# Reshaping a minibinder against an AraC effector-binding domain

A tryptophan projecting from a helix was the landmark of this site on a bacterial AraC effector-binding domain-containing protein. The starting design, a 64-residue minibinder, gathered side chains from both of its helices around that ring and laid its second helix across the target's neighbouring strands and loops. All structures and binding effects described here were computed, not measured.

Target sequence: MKHEVRLEASTGSSVAVVHRQATRPQLGAVVQAACGVVWNTLRAAQVAGVGRHVAIYWDDTIRLDVGAEVAEPFAGAGEVVGATLPRGMTAAATHVGPYDQLGGAHQAIQAWCSANGRPLAGPSWEIYGHWQNEWNADPTLIRTDVYYLLADSAS

Starting binder: MFKFLKGYSEEIIELAEDAHDYFVEKGYIEEDLEAMDDETRNEFYFVLGVLIGAVIYWLYFRNR

Predicted structure:
Amino acid sequence: MKHEVRLEASTGSSVAVVHRQATRPQLGAVVQAACGVVWNTLRAAQVAGVGRHVAIYWDDTIRLDVGAEVAEPFAGAGEVVGATLPRGMTAAATHVGPYDQLGGAHQAIQAWCSANGRPLAGPSWEIYGHWQNEWNADPTLIRTDVYYLLADSAS
Amino acid sequence: MFKFLKGYSEEIIELAEDAHDYFVEKGYIEEDLEAMDDETRNEFYFVLGVLIGAVIYWLYFRNR
């Protein structure tokens, strides 16, 4: 499926995340455990206003943040800290479909930025739509938004 | 076991199954996915999406 790439300003939404760094062989186990920490921590603290889940990829190393949007700045609990999504202009695409096809959204954004002379700043992130019951049997409906921070050229 | 993952590679299915086993072992969720309330089950599927997306990004897409 073709992805339409759009420009969208990120205003730096509040998130509650854990910071992780991994090697390629460790990646599955590291992300699995990180998701568990977030899950347990936010439930134990009974955080209100927990929204969509996020994964933030900071650079070319495997350095990532995993967590969720929160309605108010999160003060922190254990390994889970309050942070904000990167601020600035982004190239973004919405992926509607199975997670194993998310690479198409990433590829479309990178191709668009190359074709339009828009260099990337480094960070990228995914925001996972809140789970809907019909997604259980029909992964073609699953919604994920993908964002790449642009290197903003001041005039 | 996970209907929304039907047709995925064995590696991705195993990743999801490992995450399910991990969450059950930690006491975060019940072993029987259908026994959980809809909200908790849907949140766990949400976690699987993040896990799969991150793994696909780093192992398959970011690597080329």
């Amino acid at each position: 499926m073709k992805h339409e790439v759009r420009l969208e300003a990120s205003t730096g939404s509040s998130v509650a995340v854990v910071h992780r760094q991994a090697t390629r062989p460790q990646l599955g186990a590291v992300v699995q455990a990180a998701c568990g920490v977030v899950w347990n921590t936010l439930r134990a603290a009974q955080v209100a206003g927990v929204g969509r889940h996020v994964a933030i990829y900071w650079d070319d190393t495997i350095r990532l943040d995993v967590g969720a949007e929160v309605a108010e700045p999160f003060a922190g609990a254990g390994e889970v800290v309050g942070a904000t999504l990167p601020r600035g202009m982004t190239a973004a695409a919405t992926h509607v479909g199975p997670y194993d096809q998310l690479g198409g959204a990433h590829q479309a954004i990178q191709a668009w930025c190359s074709a339009n002379g828009r260099p990337l700043a480094g960070p990228s992130w995914e925001i996972y739509g809140h789970w809907q019951n019909e997604w259980n049997a029909d992964p073609t409906l699953i919604r994920t938004d993908v964002y790449y921070l642009l290197a903003d050229s001041a005039s | 076991m996970f209907k929304f993952l039907k047709g995925y590679s064995e590696e991705i299915i195993e990743l999801a199954e490992d995450a399910h086993d991990y969450f059950v072992e930690k006491g975060y969720i019940e072993e029987d996915l259908e026994a959980m309330d809809d909200e908790t089950r849907n949140e766990f599927y949400f976690v699987l999406g993040v896990l799969i997306g991150a793994v696909i990004y780093w192992l398959y897409f970011r690597n080329r």

The landmark was target W39. Each trial mutated the best design so far, called the baseline, and was compared with it.

## Trial 1: F44->L

The binder bearing F44->L was predicted to engage the target less tightly than the baseline did. Both side chains at this second-helix position touched target W39, but leucine probably offered a poorer surface for the flat indole. Farther away, binder R62 lost its salt bridge to target D60. F44 stayed.

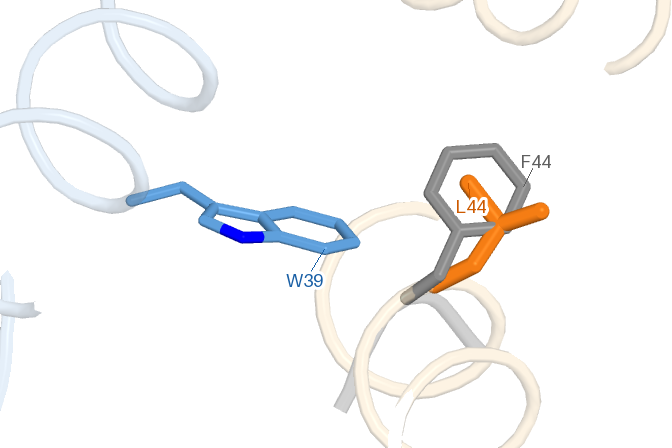
F44->L beside target W39, with the old side chain in gray, the new one in orange and the target residue in blue. Dashes in these pictures mark polar contacts in a single prediction; the text counts only contacts that most of the models share.

## Trial 2: W58->F

Variant W58->F was modelled as affinity-preserving. Late in the second helix, phenylalanine still met target L27, Y57 and I62, while trading target D60 and T61 for L64 and a backbone hydrogen bond to R24. A smaller aromatic ring apparently sufficed, but the baseline was kept.

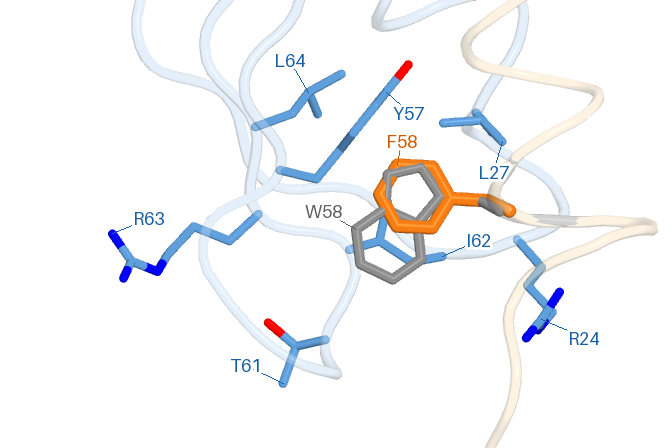
W58->F among target R24, L27, Y57, I62 and L64.

## Trial 3: R41->A

R41->A was expected to leave binding about as it was. Neither residue at this second-helix position held a lasting contact with the target, which probably made the charge dispensable. The mutation was not adopted.

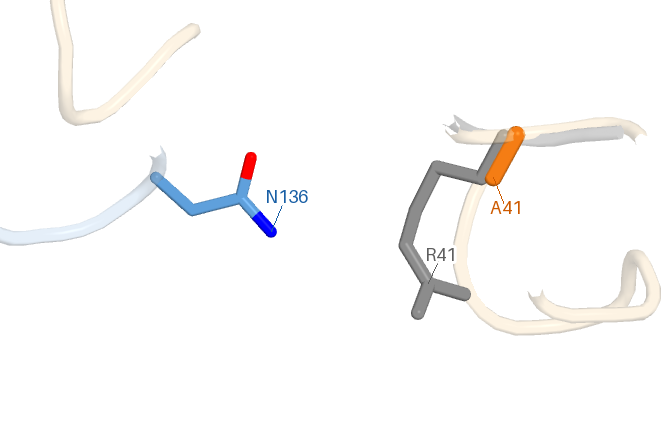
R41->A shown with target N136.

## Trial 4: V47->Y/G53->A/L59->N

According to the prediction, the V47->Y/G53->A/L59->N variant bound better than the baseline. All three mutations lay in the second helix. Y47 kept valine's contacts with target C35 and W39 and extended to V38 and H53. Binder A53 settled against target Y128, which glycine had only grazed, whereas N59 largely withdrew from target R24 and L27.

Fuller packing at 47 and 53 plausibly outweighed that loss, although no mutation was tested alone. All three entered the baseline.

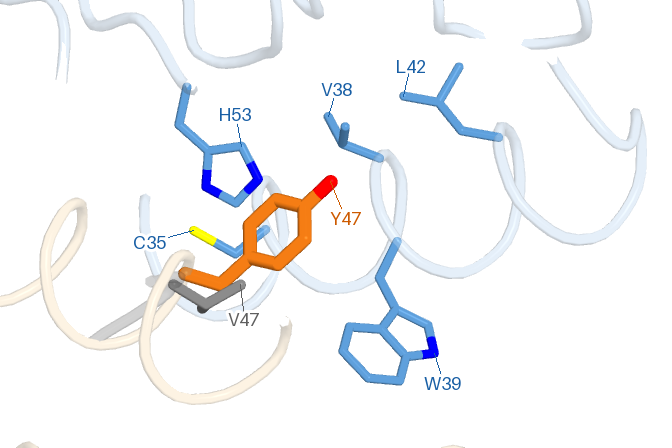
V47->Y among target C35, V38, W39, L42 and H53.

## Trial 5: D18->S

With D18->S, the binder was predicted to engage the target about as tightly as the baseline did. In the first helix, aspartate had hydrogen-bonded to target Q32 through its backbone, and serine also bonded to Q32. The carboxylate therefore seemed unnecessary, though D18 remained.

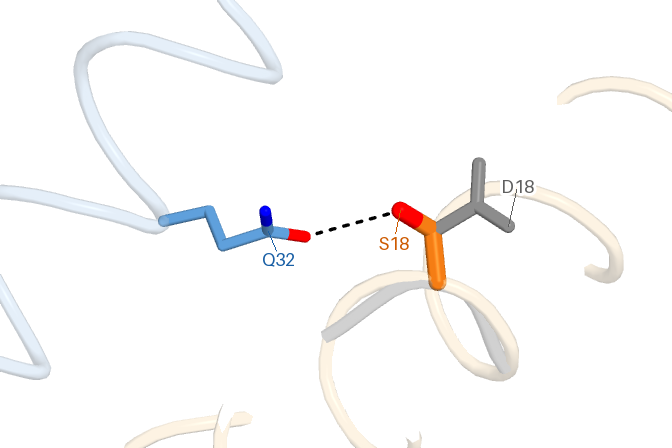
D18->S beside target Q32.

## Trial 6: L15->F/T40->I/Y47->L

Variant L15->F/T40->I/Y47->L was modelled as strongly affinity-lowering. F15 in the first helix still touched target G28, and I40 in the second still touched target W39. Binder L47 retained target W39 and H53 but no longer reached C35 or V38. Removing the tyrosine was thus a likely cause, though the other mutations may have contributed. The set was discarded.

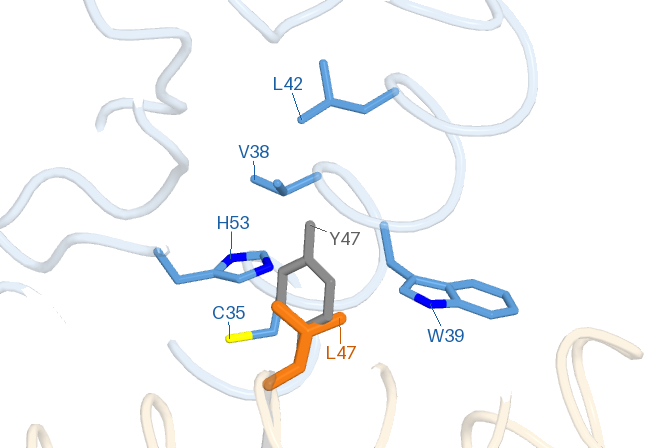
Y47->L among target C35, V38, W39, L42 and H53.

## Trial 7: Y28->F/I56->M

Y28->F/I56->M was expected to improve binding. In the loop between the binder's helices, F28 lay against target G36, W39 and N40, as tyrosine had. M56 in the second helix likewise kept isoleucine's contact with target D100, while nearby binder F61 gained target D100 and L102.

Flexible methionine may have let that end of the helix settle, or the ring at 28 may have fitted better without its hydroxyl. Both mutations were carried forward.

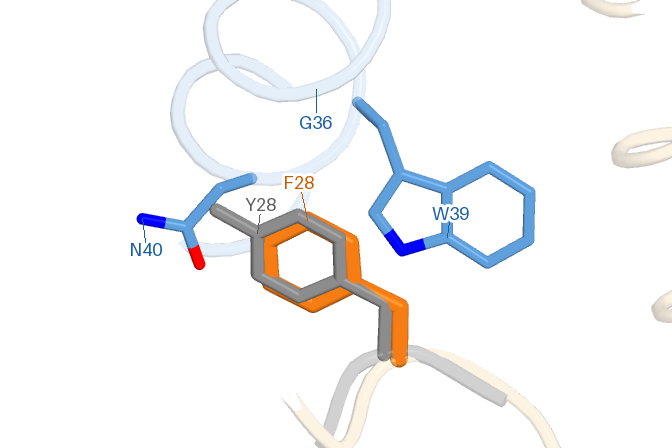
Y28->F beside target G36, W39 and N40.

## Trial 8: V50->N

In the prediction, the V50->N variant bound much like the baseline. Midway along the second helix, valine had touched target C35, H53 and Y128. Asparagine kept only Y128 but hydrogen-bonded to it, perhaps offsetting the lost packing. V50 was retained.

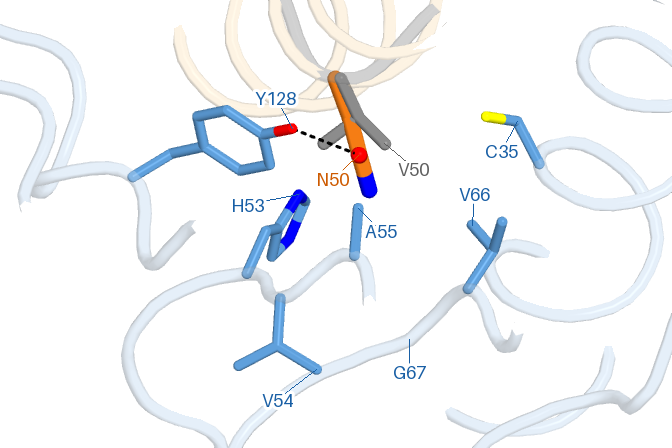
V50->N among target C35, H53, A55, V66 and Y128.

## Trial 9: A19->L/A53->M/F61->V

The binder bearing A19->L/A53->M/F61->V was predicted to engage the target far less tightly than the baseline did. L19 in the first helix pressed on target Q32, and binder M53 reached beyond target Y128 to Y99 and L102. Near the end of the second helix, V61 exchanged target D100, L102 and G103 for H106.

Enlarging the alanines may have crowded the interface, or losing the ring may have hurt, but these effects could not be separated. None of the mutations was kept.

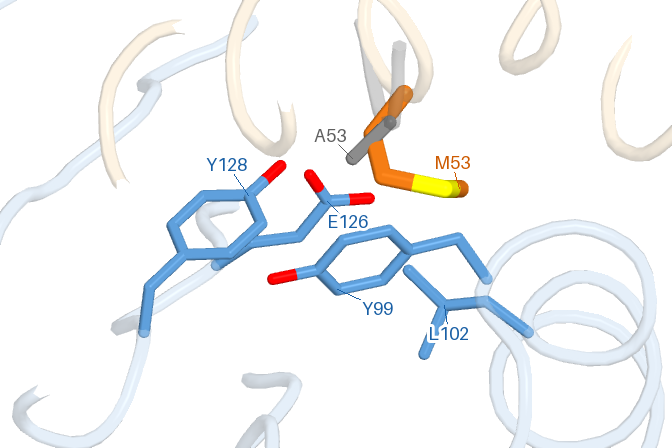
A53->M among target Y99, L102, E126 and Y128.

## Trial 10: D18->P

Variant D18->P was computed to be strongly affinity-lowering. The backbone hydrogen bond from this position to target Q32 disappeared, and binder L15 left target G28. Since serine had been tolerated, the likelier problem was proline itself, which lacks an amide hydrogen and can distort a helix. The mutation was dropped.

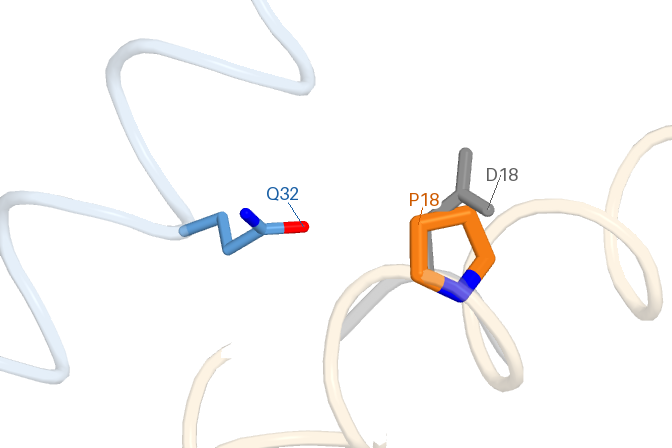
D18->P beside target Q32.

## Trial 11: F23->H

F23->H was expected to weaken binding greatly. From the first helix, phenylalanine had covered target C35, G36 and W39, whereas histidine met only W39. Glycine leaves a flat patch on a helix, and the smaller, more polar ring probably covered it poorly. F23 stayed.

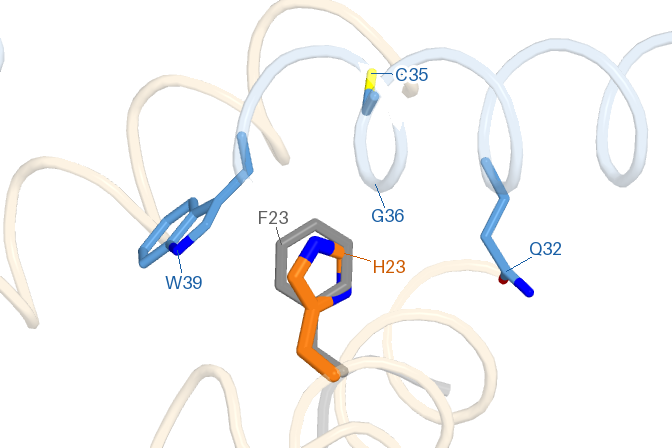
F23->H with target Q32, C35, G36 and W39.

## Trial 12: F46->Q

According to the prediction, the F46->Q variant bound far better than the baseline. At this second-helix position, glutamine gave up target R52, G129 and H130, kept H53, Y128 and W131, and formed a hydrogen bond to target Y99. Binder K3 and F4 also gained backbone hydrogen bonds to target N136.

An amide plausibly suited the polar groups on the surrounding aromatic rings. The N136 bonds were unlikely to be the whole explanation, having also appeared without benefit in trials 8 and 11. Q46 joined the baseline.

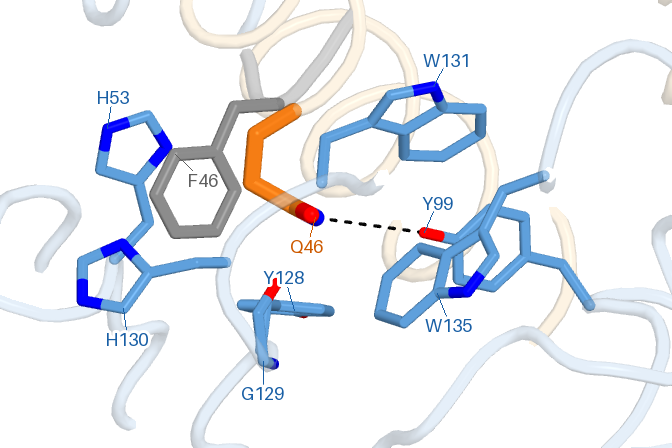
F46->Q among target H53, Y99, Y128, G129, H130 and W131.

## Trial 13: Y22->W/I52->L

With Y22->W/I52->L, the binder was predicted to engage the target less tightly than the baseline did. W22 in the first helix added target G36 to its contacts with Q32 and A33, but L52 in the second lost isoleucine's hold on target Y99. Either that loss or the bulkier ring could have been responsible. Neither mutation was adopted.

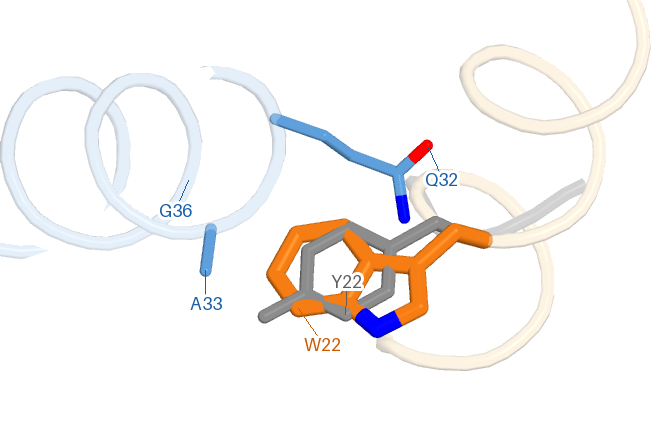
Y22->W beside target Q32, A33 and G36.

## Trial 14: F4->S

Variant F4->S was modelled as affinity-lowering. In the binder's N-terminal loop, phenylalanine had nestled among target Y99, W131, N136, P139 and I142. Serine preserved the backbone-to-backbone bond with N136 but lost Y99, P139 and I142, presumably leaving a hydrophobic recess unfilled. F4 was kept.

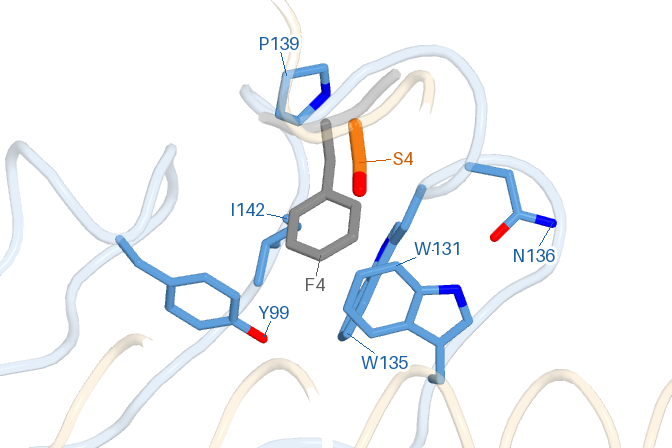
F4->S among target Y99, W131, N136, P139 and I142.

## Trial 15: Y45->T

Y45->T was expected to leave binding essentially unchanged. Threonine maintained this second-helix position's contact with target W131 but lost the packing and hydrogen bond with N136. Those interactions seemed to add little, perhaps because water could replace them. The baseline stood.

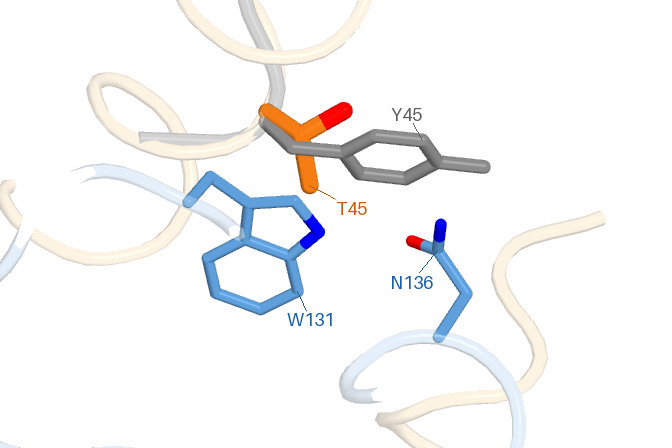
Y45->T beside target W131 and N136.

## Trial 16: F2->Q

In the prediction, the F2->Q variant bound worse than the baseline. Phenylalanine had only brushed target N136, and glutamine made no lasting contact, so direct packing explained little. Binder K3 and F4 lost backbone hydrogen bonds to N136, which suggested an indirect effect on the N-terminal loop. F2 remained.

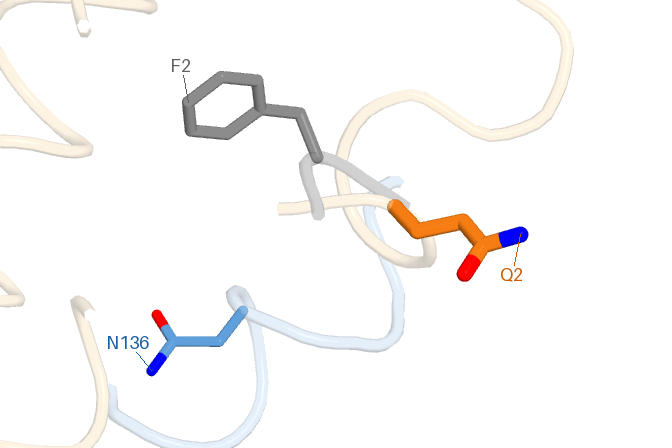
F2->Q shown with target N136.

## Trial 17: Y8->F/F23->L/R64->L

The binder bearing Y8->F/F23->L/R64->L was predicted to engage the target far less tightly than the baseline did. Without a hydroxyl, loop residue F8 touched target Y99 and D100 but no longer hydrogen-bonded to them. Binder L23 lost target C35 and G36, as histidine had, and the binder's last residue moved from target R24 to Q107. The losses at 8 and 23 were both plausible causes. The set was rejected.

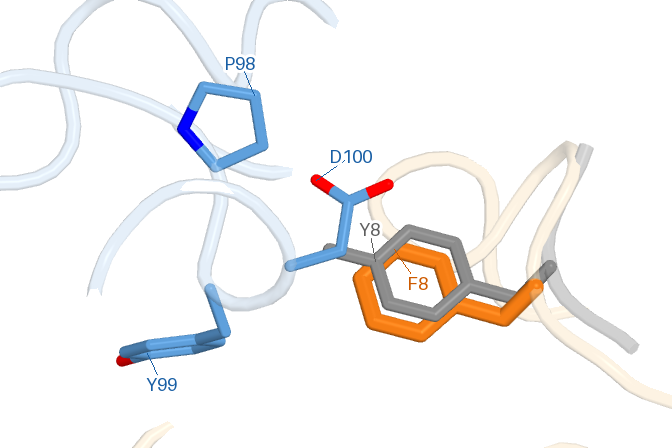
Y8->F beside target P98, Y99 and D100.

## Trial 18: F61->H

Variant F61->H was computed to be affinity-preserving. Histidine kept the contact with target G103 and added D100, while binder Y57 gained a hydrogen bond to target Y148. This end of the second helix apparently accepted a polar ring, unlike binder position 23. The baseline was unchanged.

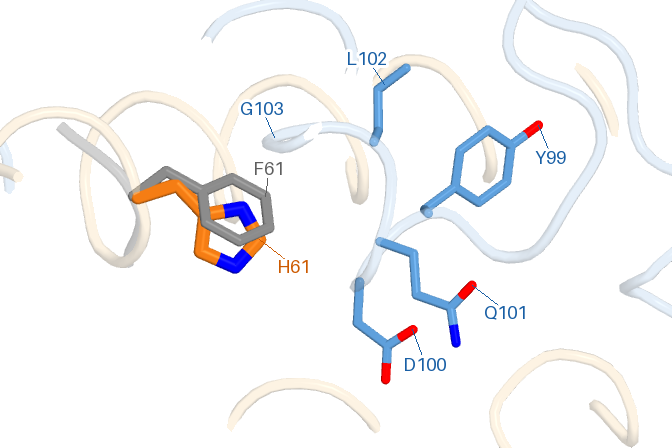
F61->H with target Y99, D100, L102 and G103.

## Trial 19: G49->M

G49->M was expected to weaken binding greatly. In the second helix, glycine had only skimmed target Y99 and Y128. Methionine lay against target Y99 and W131, and binder F4 lost its contact with Y99. Although binder Q46 gained hydrogen bonds to the target backbone, the added bulk probably competed with F4 for space. G49 stayed.

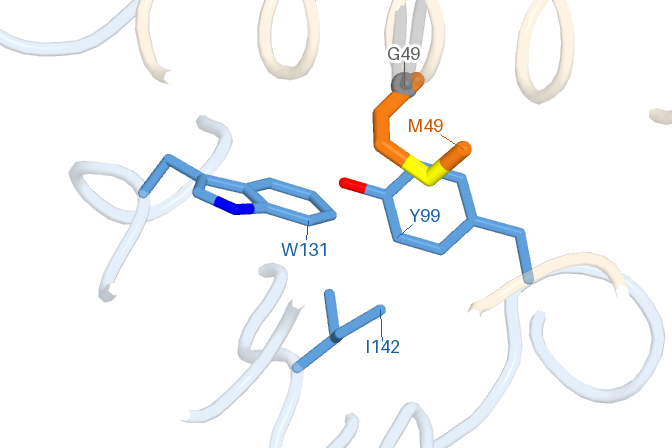
G49->M among target Y99, W131 and I142.

## The final design

The best design was the baseline established in trial 12. It carried Y28->F/F46->Q/V47->Y/G53->A/I56->M/L59->N and was predicted to bind far better than the starting binder.

Final binder: MFKFLKGYSEEIIELAEDAHDYFVEKGFIEEDLEAMDDETRNEFYQYLGVLIAAVMYWNYFRNR

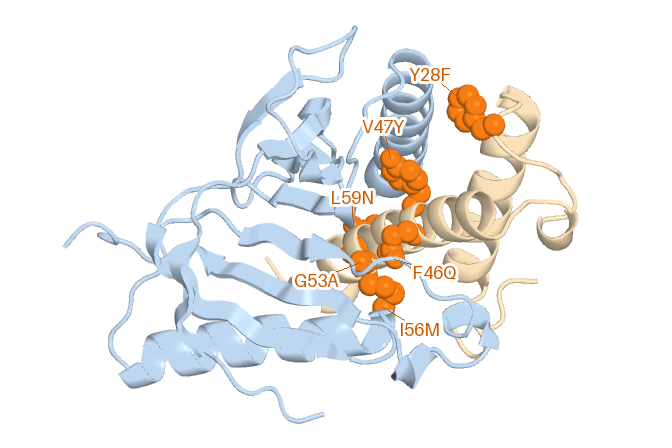
The final complex, with the target in pale blue, the binder in pale orange and side chains that differ from the start as orange spheres.

## What this target wanted from a binder

Around target W39, the predictions favored aromatic side chains. Single mutations supported phenylalanine at binder positions 23 and 44, while support for Y47 and F28 came only from combinations, as did that for A53, M56 and N59 elsewhere. Among target H53, Y99, Y128 and W131, they favored a hydrogen-bonding glutamine at binder position 46, the only gain traced to one mutation. In the binder's N-terminal loop, they favored F2, a recess-filling F4 and, less certainly, the hydroxyl of Y8.

Predicted binding tolerated serine at binder position 18, alanine at 41, threonine at 45, asparagine at 50, phenylalanine at 58 and histidine at 61. The predictions argued against proline at 18, smaller side chains at 23, and bulk at 49 and possibly at 19 or 53. Where a small residue already lay close to the target, leaving room appeared to matter more than adding contacts.